The target is peptide-methionine (R)-S-oxide reductase, an enzyme that repairs oxidized methionine. The binding site combines several loops with neighboring strands and offers aromatic side chains, charged groups and exposed backbone.

Target sequence: MSKFPAPSQYPVAKSAEEWKSKLTPKEYGVLFNKDTERAGSGEYDKFYPKADEGHFACKACNNPLYSAEAKFNSGCGWPAFDKCYHGSVVTEVDNSWGRRVEILCAKCGGHLGHVFEGERMTPTNERHCVNSASVTFIKGEAPKDVEESKVL

The starting design, a helical minibinder of 92 residues: QSLLSREEIKEKILKIMQDFYKEREKENPNMPSLKYAKDPDYFSPNTILQFVYGDRGYIAEELGVSKEELKEAHLELLEEKKRKQAAREAAQ

Predicted complex (target, then binder):
């Protein structure tokens, strides 16, 4: 029951060659081949910035995705966020290994990970389980006047 | 051809996960994941799946099994957890 289904076309489109020239092989594999990084291996696994230190953006296209405040300690071995900037993250049903809901950057379609509901770890009751390789932390003031929302 | 039985593969998946969470417990004893280190029944199907698929299925290489053997073992673990949950609910 996603509120933000993935579109048929993304506003930012580049060739595989263009993305590969910008991204490391690992980043490209995660963002555009839907790889999942190894548990506990990501740069942001144990990284918990304050709200005034910056925000998380898509590693491929720099679309702002998550506030610093949205990041929480799930203990699961991947970066976890319980909300996103409104409209920045879209979803697609993934039936490859049972039903999951994939989350993707709304601008470029880069794979972020999966969202899970019902775990009750924070008040939103939503865990965006995100690969560190999919995002980059942008230092400085976060985007102003941007609503944050769930995607489910 | 794998040298491991299906049951051995399932046991090793859970052992790898337990060892991972035990190491995280040493780093931060207040981690929310402490229950995972003590009881494999707390591993959610979603977490097991992400371990199995991590880094293009590196667990398959470490165990010396094919990705298909690992997938089949994982799906059996998911089904076992569904049956345990259904049995628990029926008994209440």
């Amino acid at each position: 029951m996603s509120k933000f289904p993935a579109p048929s076309q993304y506003p930012v489109a580049k060739s595989a060659e263009e993305w590969k020239s910008k991204l490391t092989p690992k980043e490209y594999g995660v963002l555009f081949n839907k790889d999942t990084e190894r548990a506990g291996s990501g740069e942001y696994d144990k990284f918990y910035p304050k709200a005034d230190e910056g925000h998380f953006a898509c590693k491929a296209c720099n679309n702002p995705l998550y506030s610093a405040e949205a990041k929480f300690n799930s203990g699961c071995g991947w970066p976890a966020f319980d909300k996103c900037y409104h409209g920045s993250v879209v979803t697609e049903v993934d039936n490859s290994w049972g039903r999951r809901v994939e989350i993707l950057c709304a601008k470029c379609g880069g794979h972020l990970g999966h969202v899970f509901e019902g775990e009750r770890m924070t008040p939103t009751n939503e865990r965006h389980c995100v690969n560190s390789a999919s995002v980059t932390f942008i230092k400085g003031e976060a985007p102003k006047d941007v609503e944050e929302s769930k995607v489910l | 051809q794998s040298l491991l039985s299906r049951e051995e593969i399932k046991e090793k998946i859970l052992k790898i996960m337990q060892d991972f969470y035990k190491e995280r417990e040493k780093e931060n004893p207040n981690m929310p994941s402490l229950k995972y280190a003590k009881d494999p029944d707390y591993f959610s199907p979603n977490t097991i799946l992400q371990f199995v698929y991590g880094d293009r299925g590196y667990i398959a290489e470490e165990l010396g099994v094919s990705k298909e053997e690992l997938k089949e073992a994982h799906l059996e673990l998911l089904e076992e957890k569904k049956r345990k949950q259904a049995a628990r609910e029926a008994a209440q």

Every structure and binding effect described here is predicted by computation, not measured. Each variant is built on and compared with the baseline, the best design so far, and replacements always refer to binder residues.

The first variant is Asp55Arg + Arg56His, in helix 3. Asp55 forms a salt bridge with target Arg38 and a backbone hydrogen bond with target Thr36, while Arg56 pairs with target Asp35. The variant ranks far lower, and the binder cannot be placed reliably. Disrupting both charge pairs may be responsible, as may the bulk of arginine at position 55.

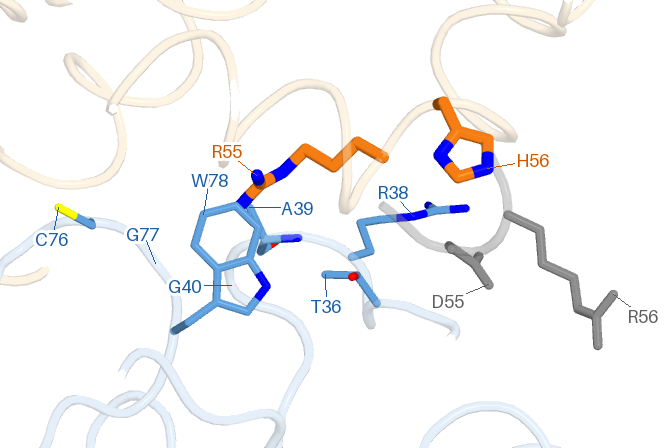
Asp55Arg + Arg56His, laid onto the earlier design's pose near target Thr36, Arg38 and Trp78, with old side chains gray, new ones orange and target residues blue. Here and below, any dashes link polar atoms that lie close in one sampled model; a bond that most other predictions lack is treated as absent in the text.

Arg24Met + Lys71Tyr alters helix 1, where Arg24 forms a salt bridge with target Asp45 despite the nearby positive charge of target Lys46, and helix 4, where Lys71 rests against target Trp97. The pair is predicted to diminish binding. No dependable arrangement emerges, so the lost salt bridge is only a plausible cause.

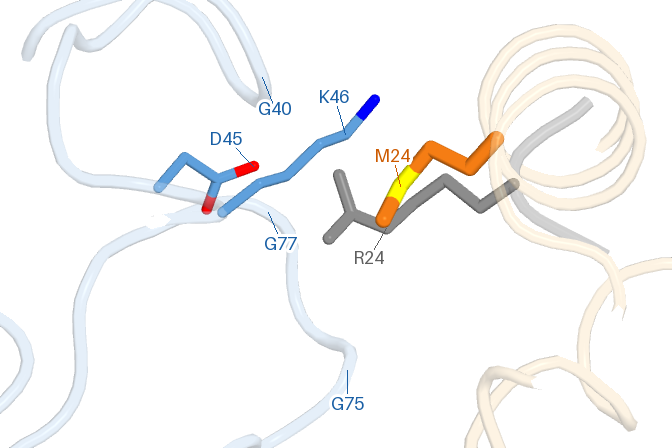
Arg24Met beside target Asp45 and Lys46.

Tyr53Met replaces a helix 3 ring that lies against target Trp97. It ranks higher and becomes the baseline. Methionine keeps that contact, and binder Lys71 gains a hydrogen bond to the backbone of target Ser96. In this background, a flexible side chain may let the binder settle more comfortably against the loop.

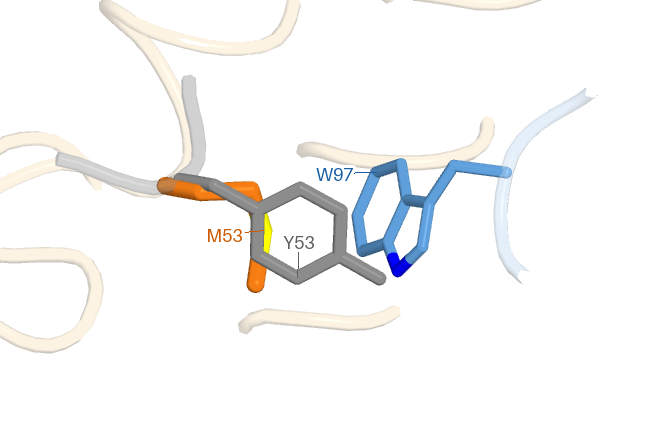
Tyr53Met next to target Trp97.

Asn28Asp puts a charge on a loop residue that only grazes target Asn73. The ranking is essentially unchanged, so the baseline stays. The aspartate finds no lasting partner, suggesting that this position contributes little.

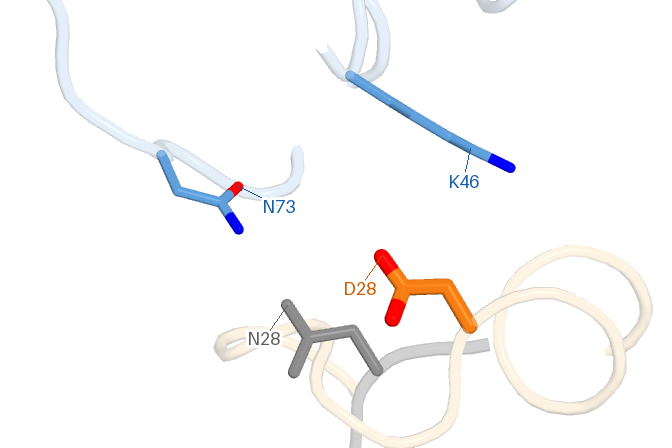
Asn28Asp with target Lys46 and Asn73.

Next comes Tyr21Gln + Pro32Ser. In helix 1, Tyr21 presses against target Cys76 and hydrogen-bonds to its backbone; in helix 2, Pro32 touches target Ser74. This variant ranks far worse, and its placement is uncertain. Glutamine may be unable to match a ring that both packs and positions a hydroxyl, although losing the proline could also matter.

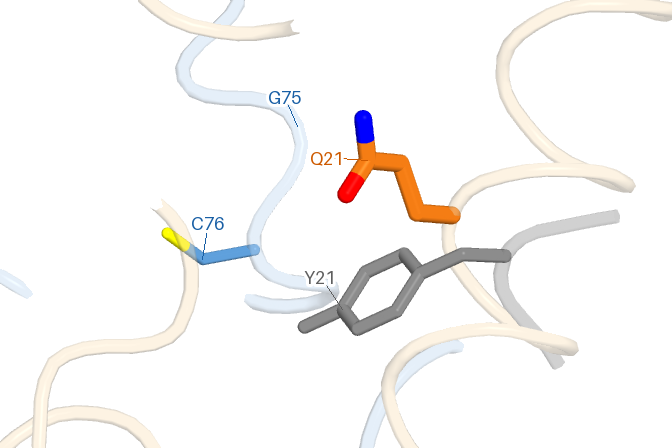
Tyr21Gln near target Gly75 and Cys76.

In Tyr36Phe + Lys71Thr, the helix 2 tyrosine just brushes target Cys76 and Met121, while the lysine engages target Ser96 and Trp97. The variant ranks about level and is not kept. Phe36 packs against target Cys76 and Thr71 still reaches target Trp97, but the bond to Ser96 disappears, and binder Phe20, Phe51 and Val52 lose some packing. Gains and losses may cancel.

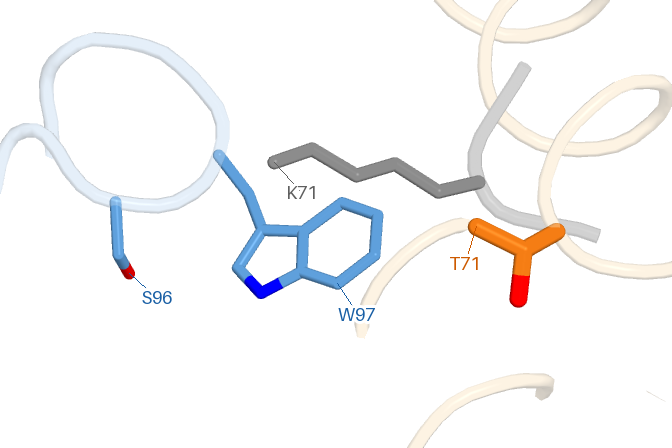
Lys71Thr alongside target Ser96 and Trp97.

Phe20Ser + Tyr21Phe changes adjacent rings in helix 1. Phe20 covers target Ala39, Gly40 and Gly77, and Tyr21 bonds to the backbone of target Cys76. The combination is expected to hurt greatly and yields no trustworthy complex. Serine probably cannot cover the flat, glycine-rich patch, and phenylalanine lacks the bonding hydroxyl; either loss could dominate.

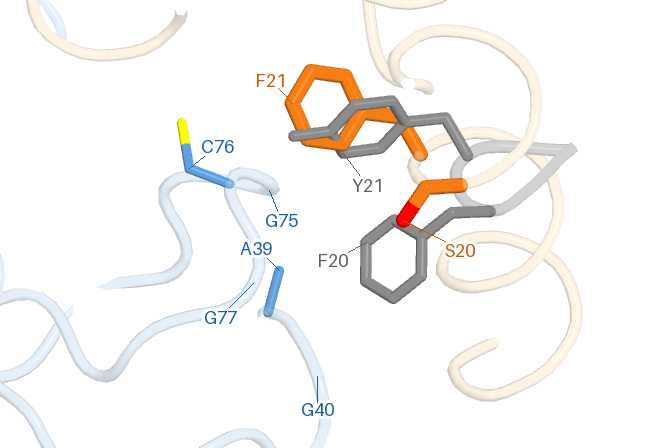
Phe20Ser + Tyr21Phe by target Ala39, Gly40, Cys76 and Gly77.

Thr47Asp + Lys67Leu involves residues with only glancing contacts: Thr47 in helix 3 with target Cys76, Trp78 and Arg127, and Lys67 in helix 4 with target Trp97. The pair is predicted to boost binding, and both are carried forward. Asp47 forms a salt bridge with target Arg127 and touches Cys76, Leu67 meets target Trp97, and binder Asn46 gains a hydrogen bond to target Glu119. Charge pairing and nonpolar packing are both plausible contributors.

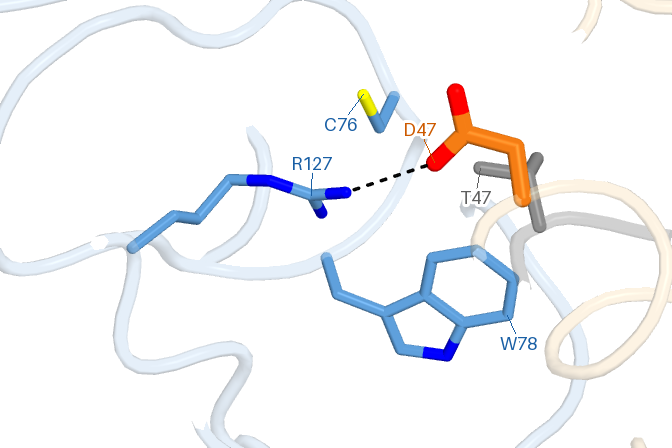
Thr47Asp among target Cys76, Trp78 and Arg127.

His74Arg replaces a helix 4 residue that both packs against target Trp97 and hydrogen-bonds to its backbone. It ranks lower. Arginine preserves both interactions, but binder Tyr21 loses its bond to target Cys76, and binder Val52 leaves target Trp97. The longer side chain may nudge the whole binder out of position.

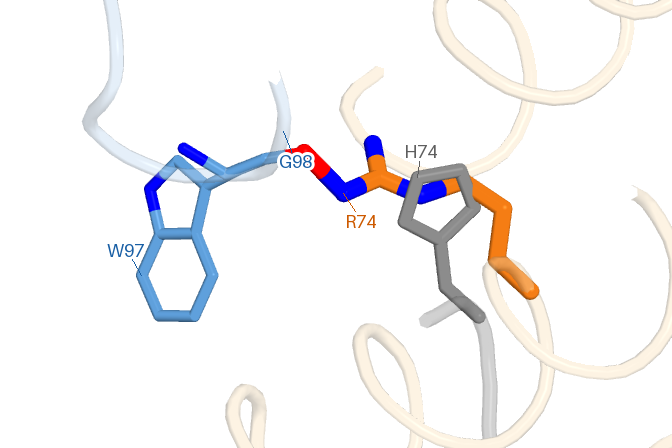
His74Arg beside target Trp97 and Gly98.

Asp55Tyr changes only the aspartate that engages target Thr36 and Arg38. This replacement is expected to hurt. Tyrosine instead touches target Ala39 and bonds to its backbone. Packing grows around target Trp97 and Gly98, but binder Phe20 and Phe51 lose contacts on the target's Ala39, Gly40 and Gly77 patch, suggesting that the large ring shifts the binder.

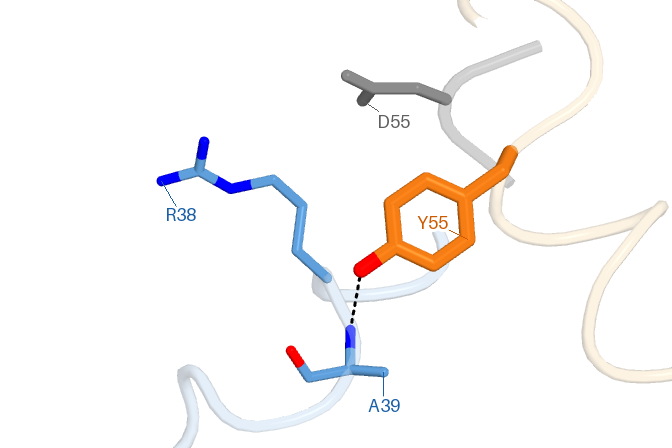
Asp55Tyr near target Arg38 and Ala39, with the old binder laid onto the new pose.

Asn46Leu + Leu49Glu lies in helix 3. Asn46 touches target Phe116 and bonds to target Glu119, while Leu49 leans on target Trp97 and Arg100. Predicted binding diminishes sharply. Leu46 retains its neighbors without the hydrogen bond, Glu49 keeps only target Arg100, and binder Gln50 and Asp55 lose hydrogen bonds too. New packing of binder Arg56 and Leu75 on target Trp97 apparently cannot offset a polarity mismatch at one or both positions.

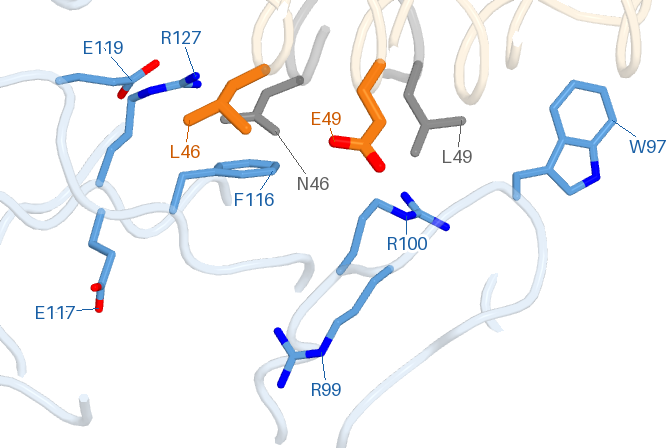
Asn46Leu + Leu49Glu with target Trp97, Arg100, Phe116 and Glu119.

Pro32Gln + Met53Tyr replaces the proline, now against target Asn73, and restores tyrosine where methionine touches target Trp97. The variant ranks better and takes over as the baseline. Gln32 stays on target Asn73, while Tyr53 now spans target Trp97, Arg100 and His114. Other contacts rearrange: binder Asp55 bonds to the backbone of target Ala39, binder Leu49 trades target Trp97 for Gly98, and binder Asp47 loses its salt bridge. Since methionine ranked higher earlier, either the preference at position 53 depends on its surroundings or Gln32 supplies the gain.

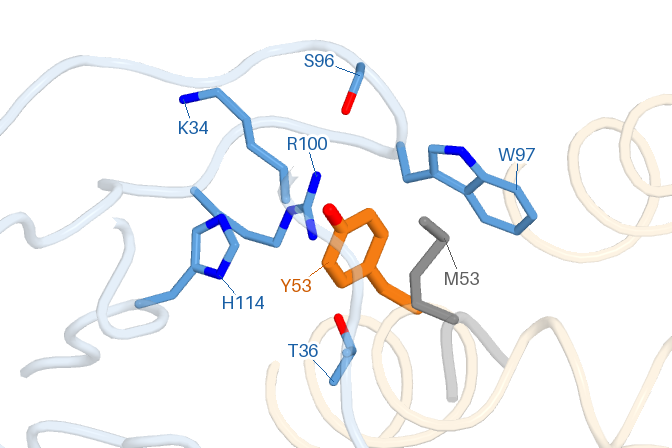
Met53Tyr amid target Trp97, Arg100 and His114.

His74Asn puts a smaller polar group in place of the ring that contacts target Trp97 and bonds to its backbone. The result ranks worse. Asparagine still touches the tryptophan but loses the bond, and binder Leu75 loses its contact there, although Leu49 regains one and binder Asp55 recovers its salt bridge. Together with the arginine variant, this suggests that histidine combines suitable reach with hydrogen bonding.

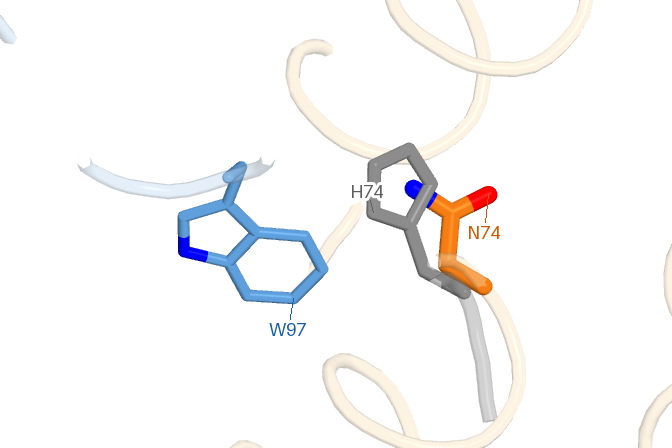
His74Asn next to target Trp97.

In Asp55Asn + Lys81Arg, the aspartate touches target Arg38 and bonds to the backbone of target Ala39, while the helix 4 lysine has no persistent partner. The ranking hardly moves, and neither replacement is kept. Asn55 retains the bond and meets target Trp78, Arg81 remains unengaged, and binder Phe51 loses target Ala39. In this baseline, small size and polarity seem to matter more than charge at position 55.

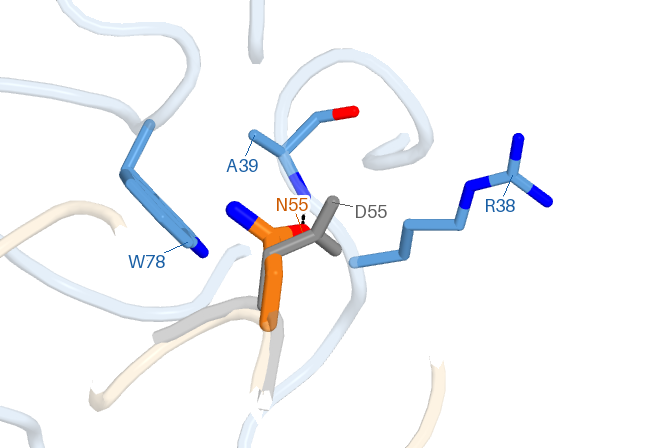
Asp55Asn with target Arg38, Ala39 and Trp78.

Gly54Met adds a side chain where helix 3 only skims target Thr36, Glu37 and Trp78. It is expected to help and joins the baseline. Methionine packs against target Trp78, probably filling space that glycine leaves empty.

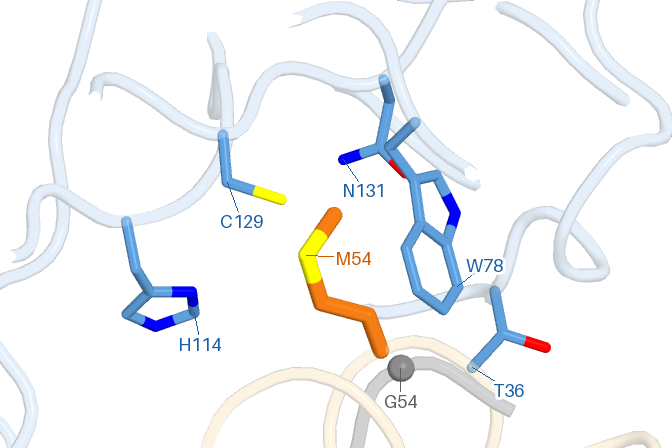
Gly54Met near target Thr36, Trp78 and His114.

The best design overall is therefore Pro32Gln + Thr47Asp + Gly54Met + Lys67Leu, with position 53 back to its original tyrosine. It ranks far higher than the start, and its interface is predicted with confidence.

Final sequence: QSLLSREEIKEKILKIMQDFYKEREKENPNMQSLKYAKDPDYFSPNDILQFVYMDRGYIAEELGVSLEELKEAHLELLEEKKRKQAAREAAQ

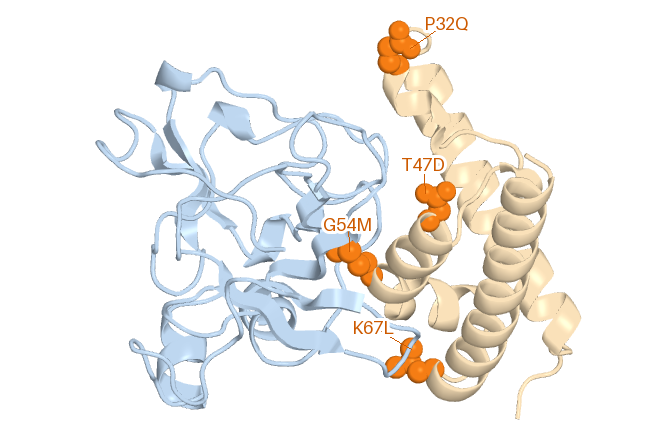
The whole final complex, with the target pale blue, the binder pale orange and side chains that differ from the start as orange spheres.

The predictions favor a binder that covers the target's aromatic residues and hydrogen-bonds to its loops. Helix 3 supplies the center: Gln50, Phe51 and the nonpolar Met54 surround target Trp78, Leu49 and Tyr53 cover the region around target Trp97 and Arg100, and polar Asn46 bonds to target Glu119. In helix 1, the favored arrangement has aromatic Phe20 over the glycine-rich patch, Tyr21 bonded to target Cys76, and Arg24 and Glu27 opposite target Asp45 and Lys46. Helix 4 lines target Trp97 with Leu70, Lys71, Leu75 and His74, where histidine outranks both arginine and asparagine. Binder Gln32, Asp47 and Leu67 arrive in paired replacements and hold no steady contacts in the final model, so their individual value is unresolved.

The predictions favor keeping binder position 55 small and polar, and avoiding bulky residues there. They also weigh against combinations that strip the helix 1 rings, remove the charge at position 24 or 56, or swap polar and nonpolar character at positions 46 and 49.